Engineer: The target is a DUF4440 domain-containing protein from Colwelliaceae: MNNAIDDNKSTPQQEILSLLIRWQEGVSAGNVDKICSLYAHDAALWGTFTTKQRITNPAIRTYFEELLTHQACSVHIIENYLRYFDNTAVCSGLYTFLLKDGDNEKSVAARFSITLHCRNGEWLIVEHHSSKC

The starting design is a 94-residue minibinder: NSSKAANELVLLLADPKKREAILEKLGNLIRKEIGPEAEKMSDEDFAKEIKKRYEEKKGVKLRIVPTVRQMLFLVQYYGPILSPEEIEKFVKEQ

A model of the two together, with the target as the first chain:
């Protein structure tokens, strides 16, 4: 019973939703540190804009650093479907990236699947697959 | 185009200097679009109203009520209330 300690209790599902929002915000702010903090140290990523799997934080960081060389990059989650299995969750859906470089704008829709694992009370991304539509 | 406006809004919300004012204005716009009853709702009731409209439009059931703040970051939730054109207009006014 922990009601006295946590005035803003959240369910695992609300915590995961907040994580997705922070990911969306991190990409859209160009904040690599914020983005990378959401991934477990042993996470794997198949990013939208590469054919190369990125395993562990240094490789994932390099992927996002490259993505964020655009003058502006934003991502908006179109839909998400969350399933929760004890300490593991799977969130899948659609999002759209908007990439801006001067007058050039490119919109890229992608399908995603994200697996999350709760470790010591913290939800982290352990697997992220994203492919262009 | 609707995806572009949504991405522009997310880009604006990613700026910590603008975020809270935009969230307040967006929440007020959504309340106004729903009608006079929503303008008087608590945040808790407002979140339930947004959830209800989303579920009706999408034919799904959400297991929880996201907070108003969470819903405002995710266009999917209030897309049934604000048209893509209304979102675009809101973005241009910021």

How does it sit?

Analyst: Its first helix lies across target strand residues S74, H76, T96 and L98. Binder positions 64 to 76 follow the target helix bearing Q14, L17 and I21, then reach the strand at N80. All structures and binding outcomes here are computed, not measured.

Engineer: The first trial makes N to R at position 7 and Y to H at 77. N7 hydrogen-bonds to target S74 and T96; Y77 grazes target L17 and N80. Better or worse?

Analyst: Far worse; predicted binding drops, with no reliable pose. Arginine may be too long for asparagine's close hydrogen bonds, though either edit could be responsible.

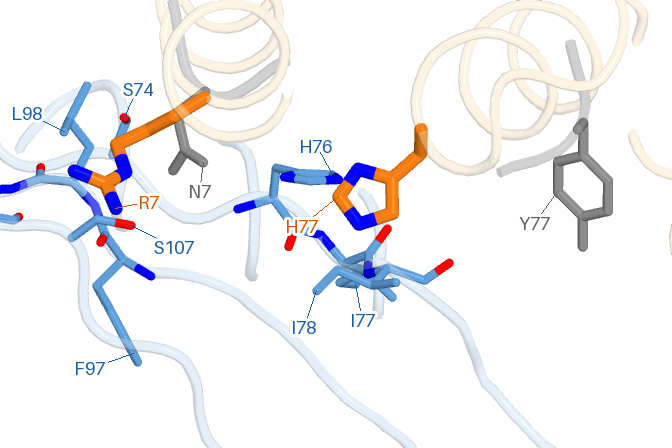
N to R at 7 and Y to H at 77, overlaid near target S74, H76 and L98, with old side chains gray, new ones orange and target residues blue. These views use one predicted model apiece and draw its polar contacts as dashes; the discussion ignores those that don't recur across predictions.

Engineer: The starting design remains the parent, our running best. What comes of R to E at position 63 with Q to L at 70? R63 brushes target Q13, L82 and R83; Q70 hydrogen-bonds to target S18 and the Q14 backbone.

Analyst: A large predicted reduction, and no dependable placement. Leucine cannot make those hydrogen bonds, which may be the cost.

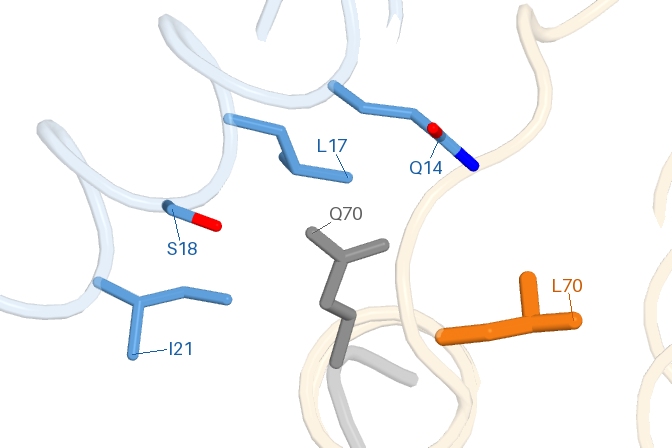
Q to L at 70, overlaid near target Q14, S18 and I21.

Engineer: Take V to K at position 10 and Q to S at 76. V10 packs against target Q24 and H76; Q76 touches target E79 and hydrogen-bonds to N80. Is binding kept, gained or lost?

Analyst: Much is likely lost, and the pose is uncertain. Lysine may bury a charge, and serine may fall short of N80.

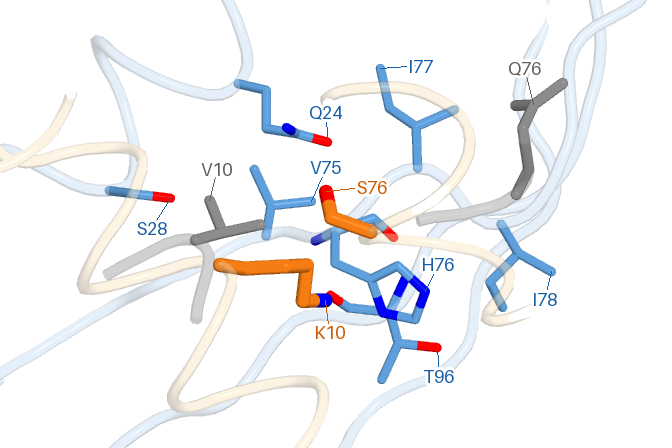
V to K at 10 and Q to S at 76, overlaid near target Q24 and H76.

Engineer: Does A to E at position 6, with Q to I at 76, bind better or worse? A6 rests on target H76, and Q76 bonds to target N80.

Analyst: Much worse in the prediction, with no trustworthy complex. Glutamate could crowd H76, while isoleucine's side chain cannot hydrogen-bond.

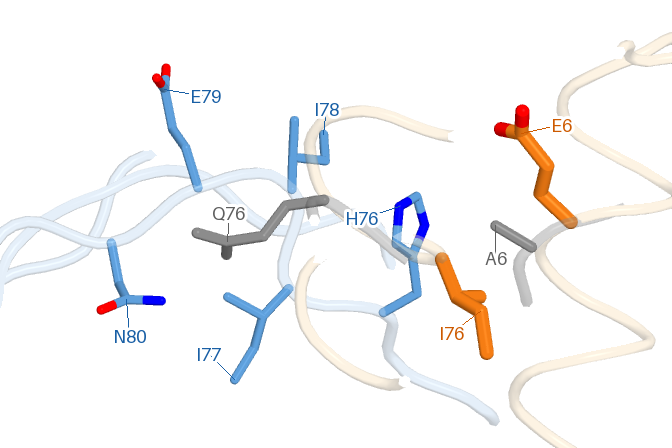
A to E at 6 and Q to I at 76, overlaid near target H76 and N80.

Engineer: What about E to Q at position 8 and L to Y at 13? E8 forms a salt bridge with target K100 but also lies near negative E105; L13 skims target E25.

Analyst: A steep predicted reduction, without a settled pose. Losing the salt bridge may outweigh any relief from repulsion, or tyrosine may be too bulky.

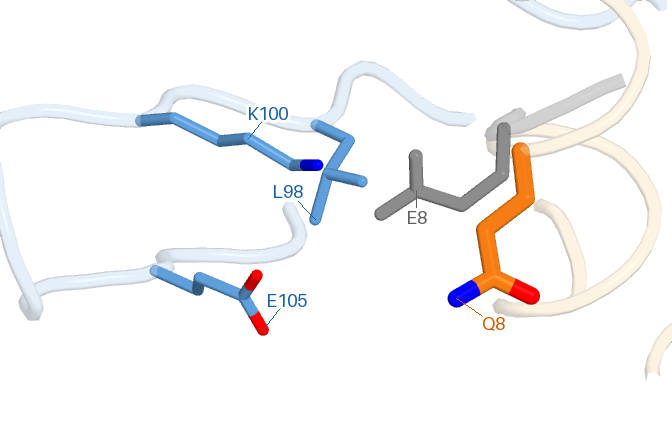
E to Q at 8, overlaid near target L98, K100 and E105.

Engineer: Next come S to N at position 3 and K to R at 4. S3 hydrogen-bonds to target T96, and K4 pairs with target E105. Keep, gain or lose?

Analyst: Likely to gain binding, so both edits enter the parent. N3 only brushes target I78 and T96, while R4 keeps the salt bridge. Arginine's broad charged group may suit E105, but the contacts show no clear cause.

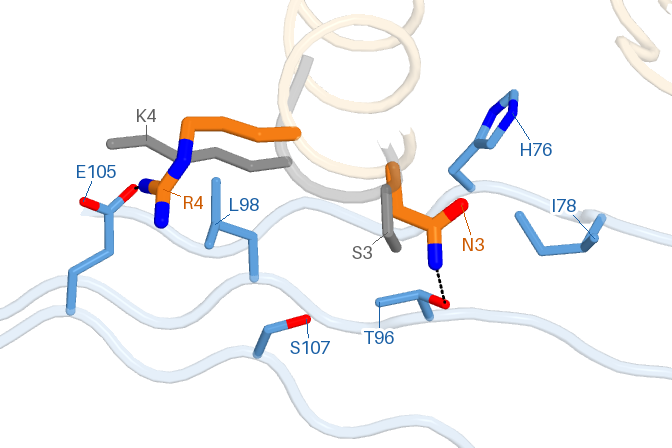
S to N at 3 and K to R at 4, near target T96 and E105.

Engineer: How do L to F at position 74 and Y to S at 77 compare with that parent? L74 packs against target L17, I21 and I77; Y77 just reaches L17.

Analyst: Far worse; modelled binding drops and no pose is convincing. A rigid ring may not fit this hydrophobic patch, or losing tyrosine may unsettle the binder's helix.

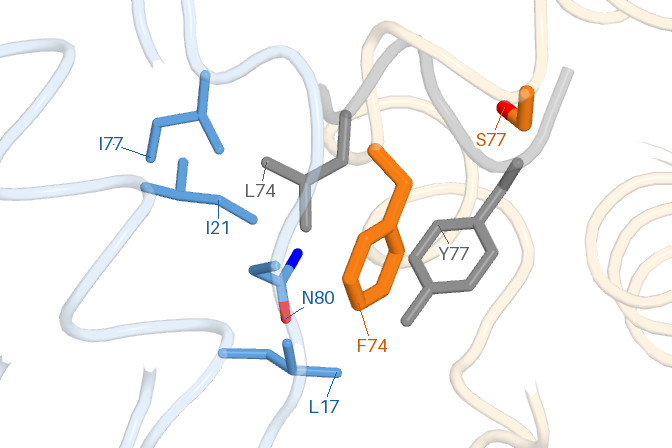
L to F at 74 and Y to S at 77, overlaid near target L17, I21 and I77.

Engineer: What follows from R to E at position 19 and V to I at 75? R19 forms a salt bridge with target E25; V75 leans on target H76.

Analyst: A large reduction in predicted binding, with placement unresolved. Attraction to E25 would become repulsion, and isoleucine's extra carbon could also crowd H76.

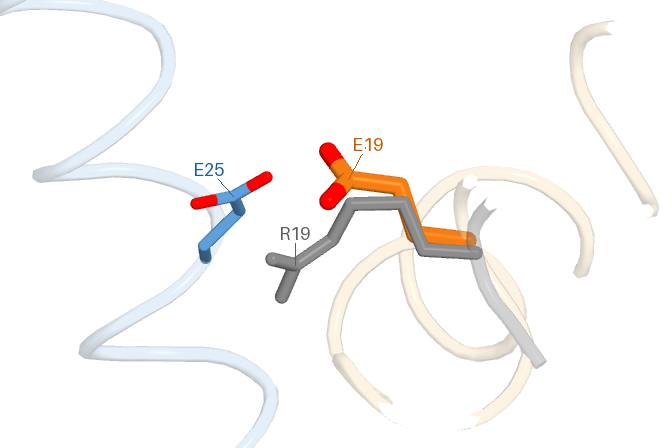
R to E at 19, overlaid near target E25.

Engineer: Consider R to E at position 63 with I to V at 64, both in a loop. R63 now has no consistent target contact; I64 touches target Q13. Is binding kept?

Analyst: It is likely to gain, and both edits carry forward. E63 grazes Q13, and V64 packs against target Q13 and Q14. The smaller side chain may seat better, though neither edit is isolated. E63's presence here also suggests that leucine at 70 caused the second trial's loss.

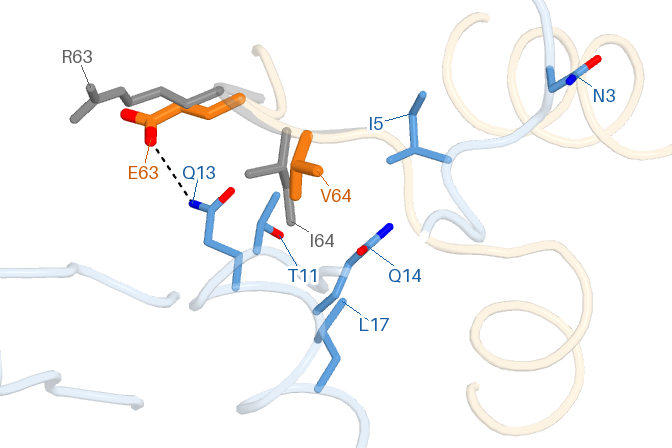
R to E at 63 and I to V at 64, near target Q13 and Q14.

Engineer: Is R to Y at position 19 with L to M at 74 better or worse? R19 pairs with target E25; L74 sits against target I21 and I77.

Analyst: Predicted binding drops sharply, leaving no reliable pose. Tyrosine forfeits the charge pair, and flexible methionine may pack less snugly than leucine.

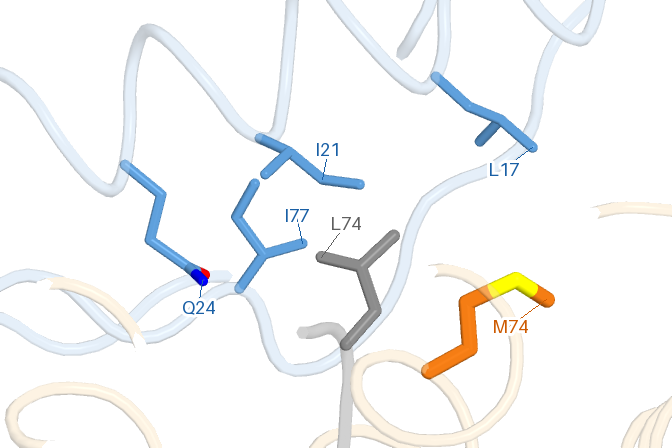
L to M at 74, overlaid near target I21 and I77.

Engineer: And the outcome of N to S at position 3 with L to S at 74? N3 lightly meets target H76, I78 and T96; L74 covers target I21 and I77.

Analyst: A large predicted reduction. Binder S3 packs against T96, but binder S74 only grazes I77, and binder L11 loses target S28. The starting design already had S3, so lost hydrophobic packing at 74 is the likelier cause.

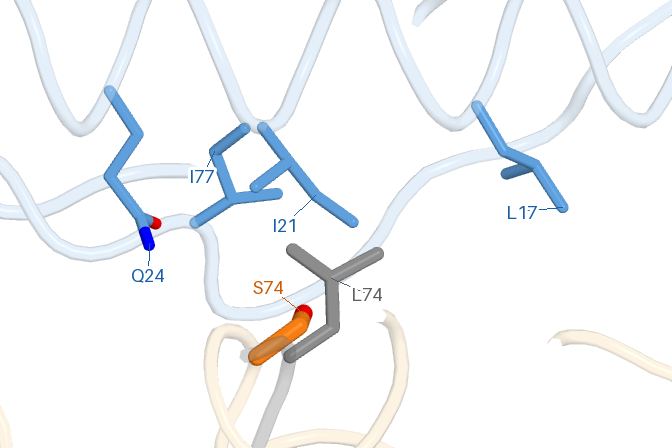
L to S at 74, near target I21 and I77.

Engineer: Would V to S at position 10 and P to D at 66 keep, gain or lose binding? V10 contacts target Q24 and H76; P66 rests on target L17.

Analyst: They are likely to lose a great deal. The pose changes: S10 just touches target I77, and D66 has no lasting contact. Polar replacements probably remove two nonpolar supports.

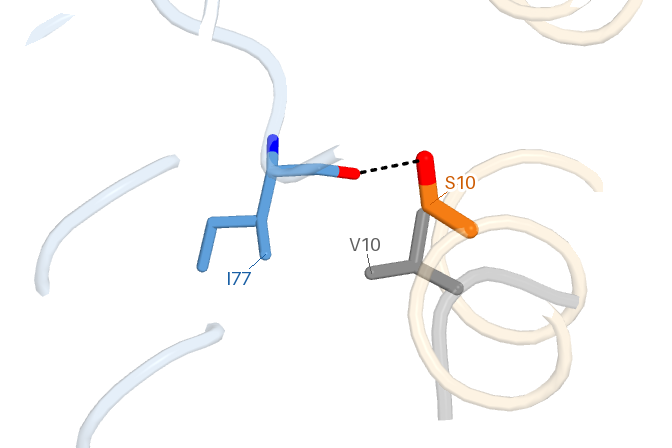
V to S at 10, with the old binder laid onto the new pose near target I77.

Engineer: Take R to E at position 19 with E to W at 44. R19 pairs with target E25; E44, in the fourth helix, has no regular target contact. Better or worse?

Analyst: Far worse as modelled, with no credible placement. Every replacement of R19 has accompanied a loss, suggesting its charge matters, though tryptophan could contribute.

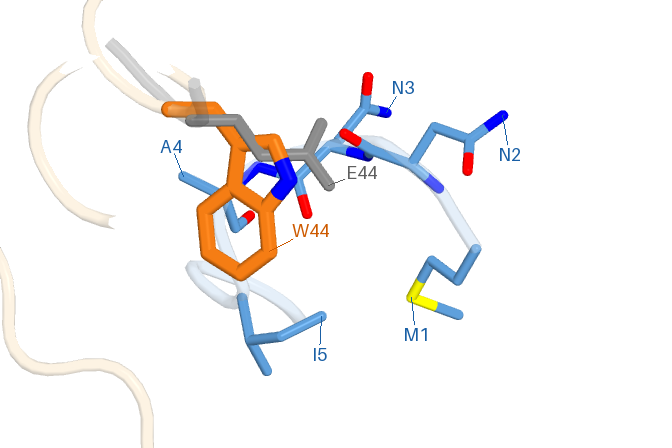
E to W at 44, overlaid near target M1 through I5.

Engineer: What results from N to R at position 3 and Q to S at 76? N3 skims target H76, I78 and T96; Q76 hydrogen-bonds to the side chain and backbone of target N80.

Analyst: A heavy predicted reduction, and an uncertain pose. Serine again may not reach N80, or arginine may crowd the strands.

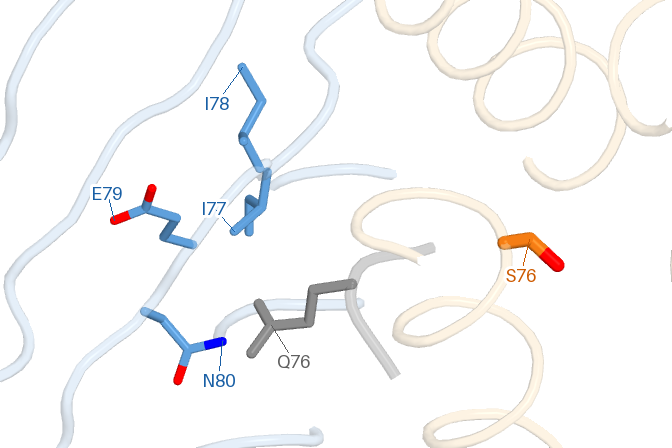
Q to S at 76, overlaid near target E79 and N80.

Engineer: With R to N at position 4 and A to G at 14, is binding kept, gained or lost? R4 pairs with target E105; A14 nestles against target S28 and A29.

Analyst: Likely lost, by a wide margin, with no firm pose. Asparagine gives up the salt bridge; glycine removes a packing methyl and may loosen the helix.

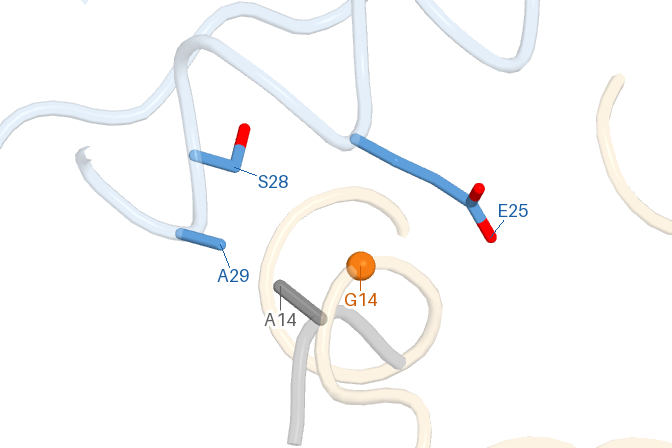
A to G at 14, overlaid near target S28 and A29.

Engineer: How do E to P at position 8 and Q to S at 70 compare? E8 pairs with target K100; Q70 hydrogen-bonds to target Q14 and S18 and touches I21.

Analyst: Much worse; computed binding drops, with no dependable pose. Proline loses the charge and could kink the helix, while serine may be too short for glutamine's bonds.

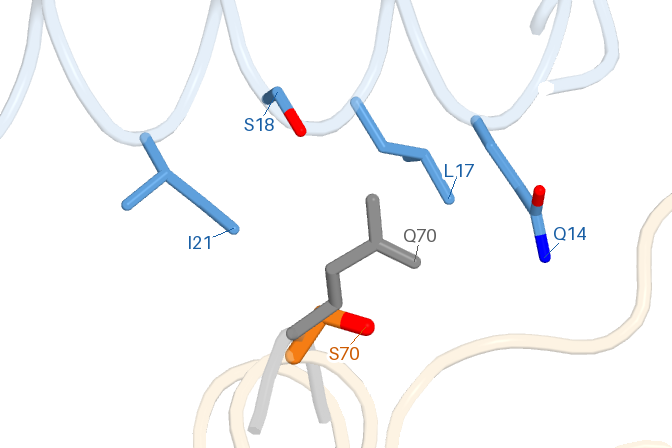
Q to S at 70, overlaid near target Q14, S18 and I21.

Engineer: Which design comes out best?

Analyst: The one carrying N3, R4, E63 and V64, with a confidently modelled interface and better predicted binding than the start: NSNRAANELVLLLADPKKREAILEKLGNLIRKEIGPEAEKMSDEDFAKEIKKRYEEKKGVKLEVVPTVRQMLFLVQYYGPILSPEEIEKFVKEQ

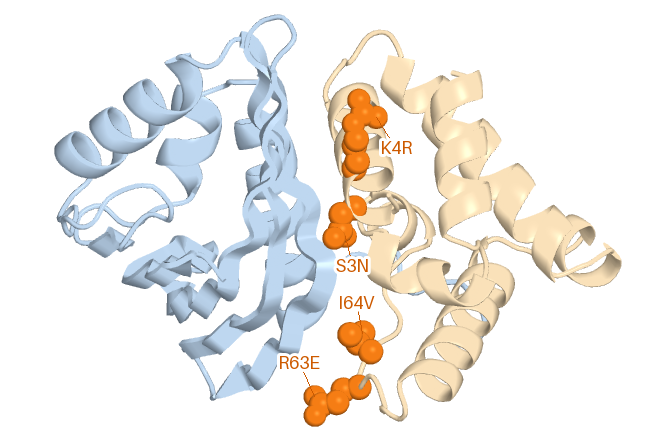
The final complex, target pale blue and binder pale orange, with changed side chains as orange spheres.

Engineer: So what does this target want?

Analyst: The predictions favor binder R4, E8 and R19 opposite target E105, K100 and E25. They favor amides that reach their partners: binder N7 to target S74 and T96, Q70 to Q14 and S18, and Q76 to N80. Compact nonpolar residues supply the packing: binder A6, V10 and V75 around target H76, A14 by S28, V64 by Q13 and Q14, P66 on L17, and L74 on I21 and I77.

They disfavor removing those charges, replacing those amides, and making the packing residues polar or bulkier. Because edits came in pairs, each position's individual importance remains an inference.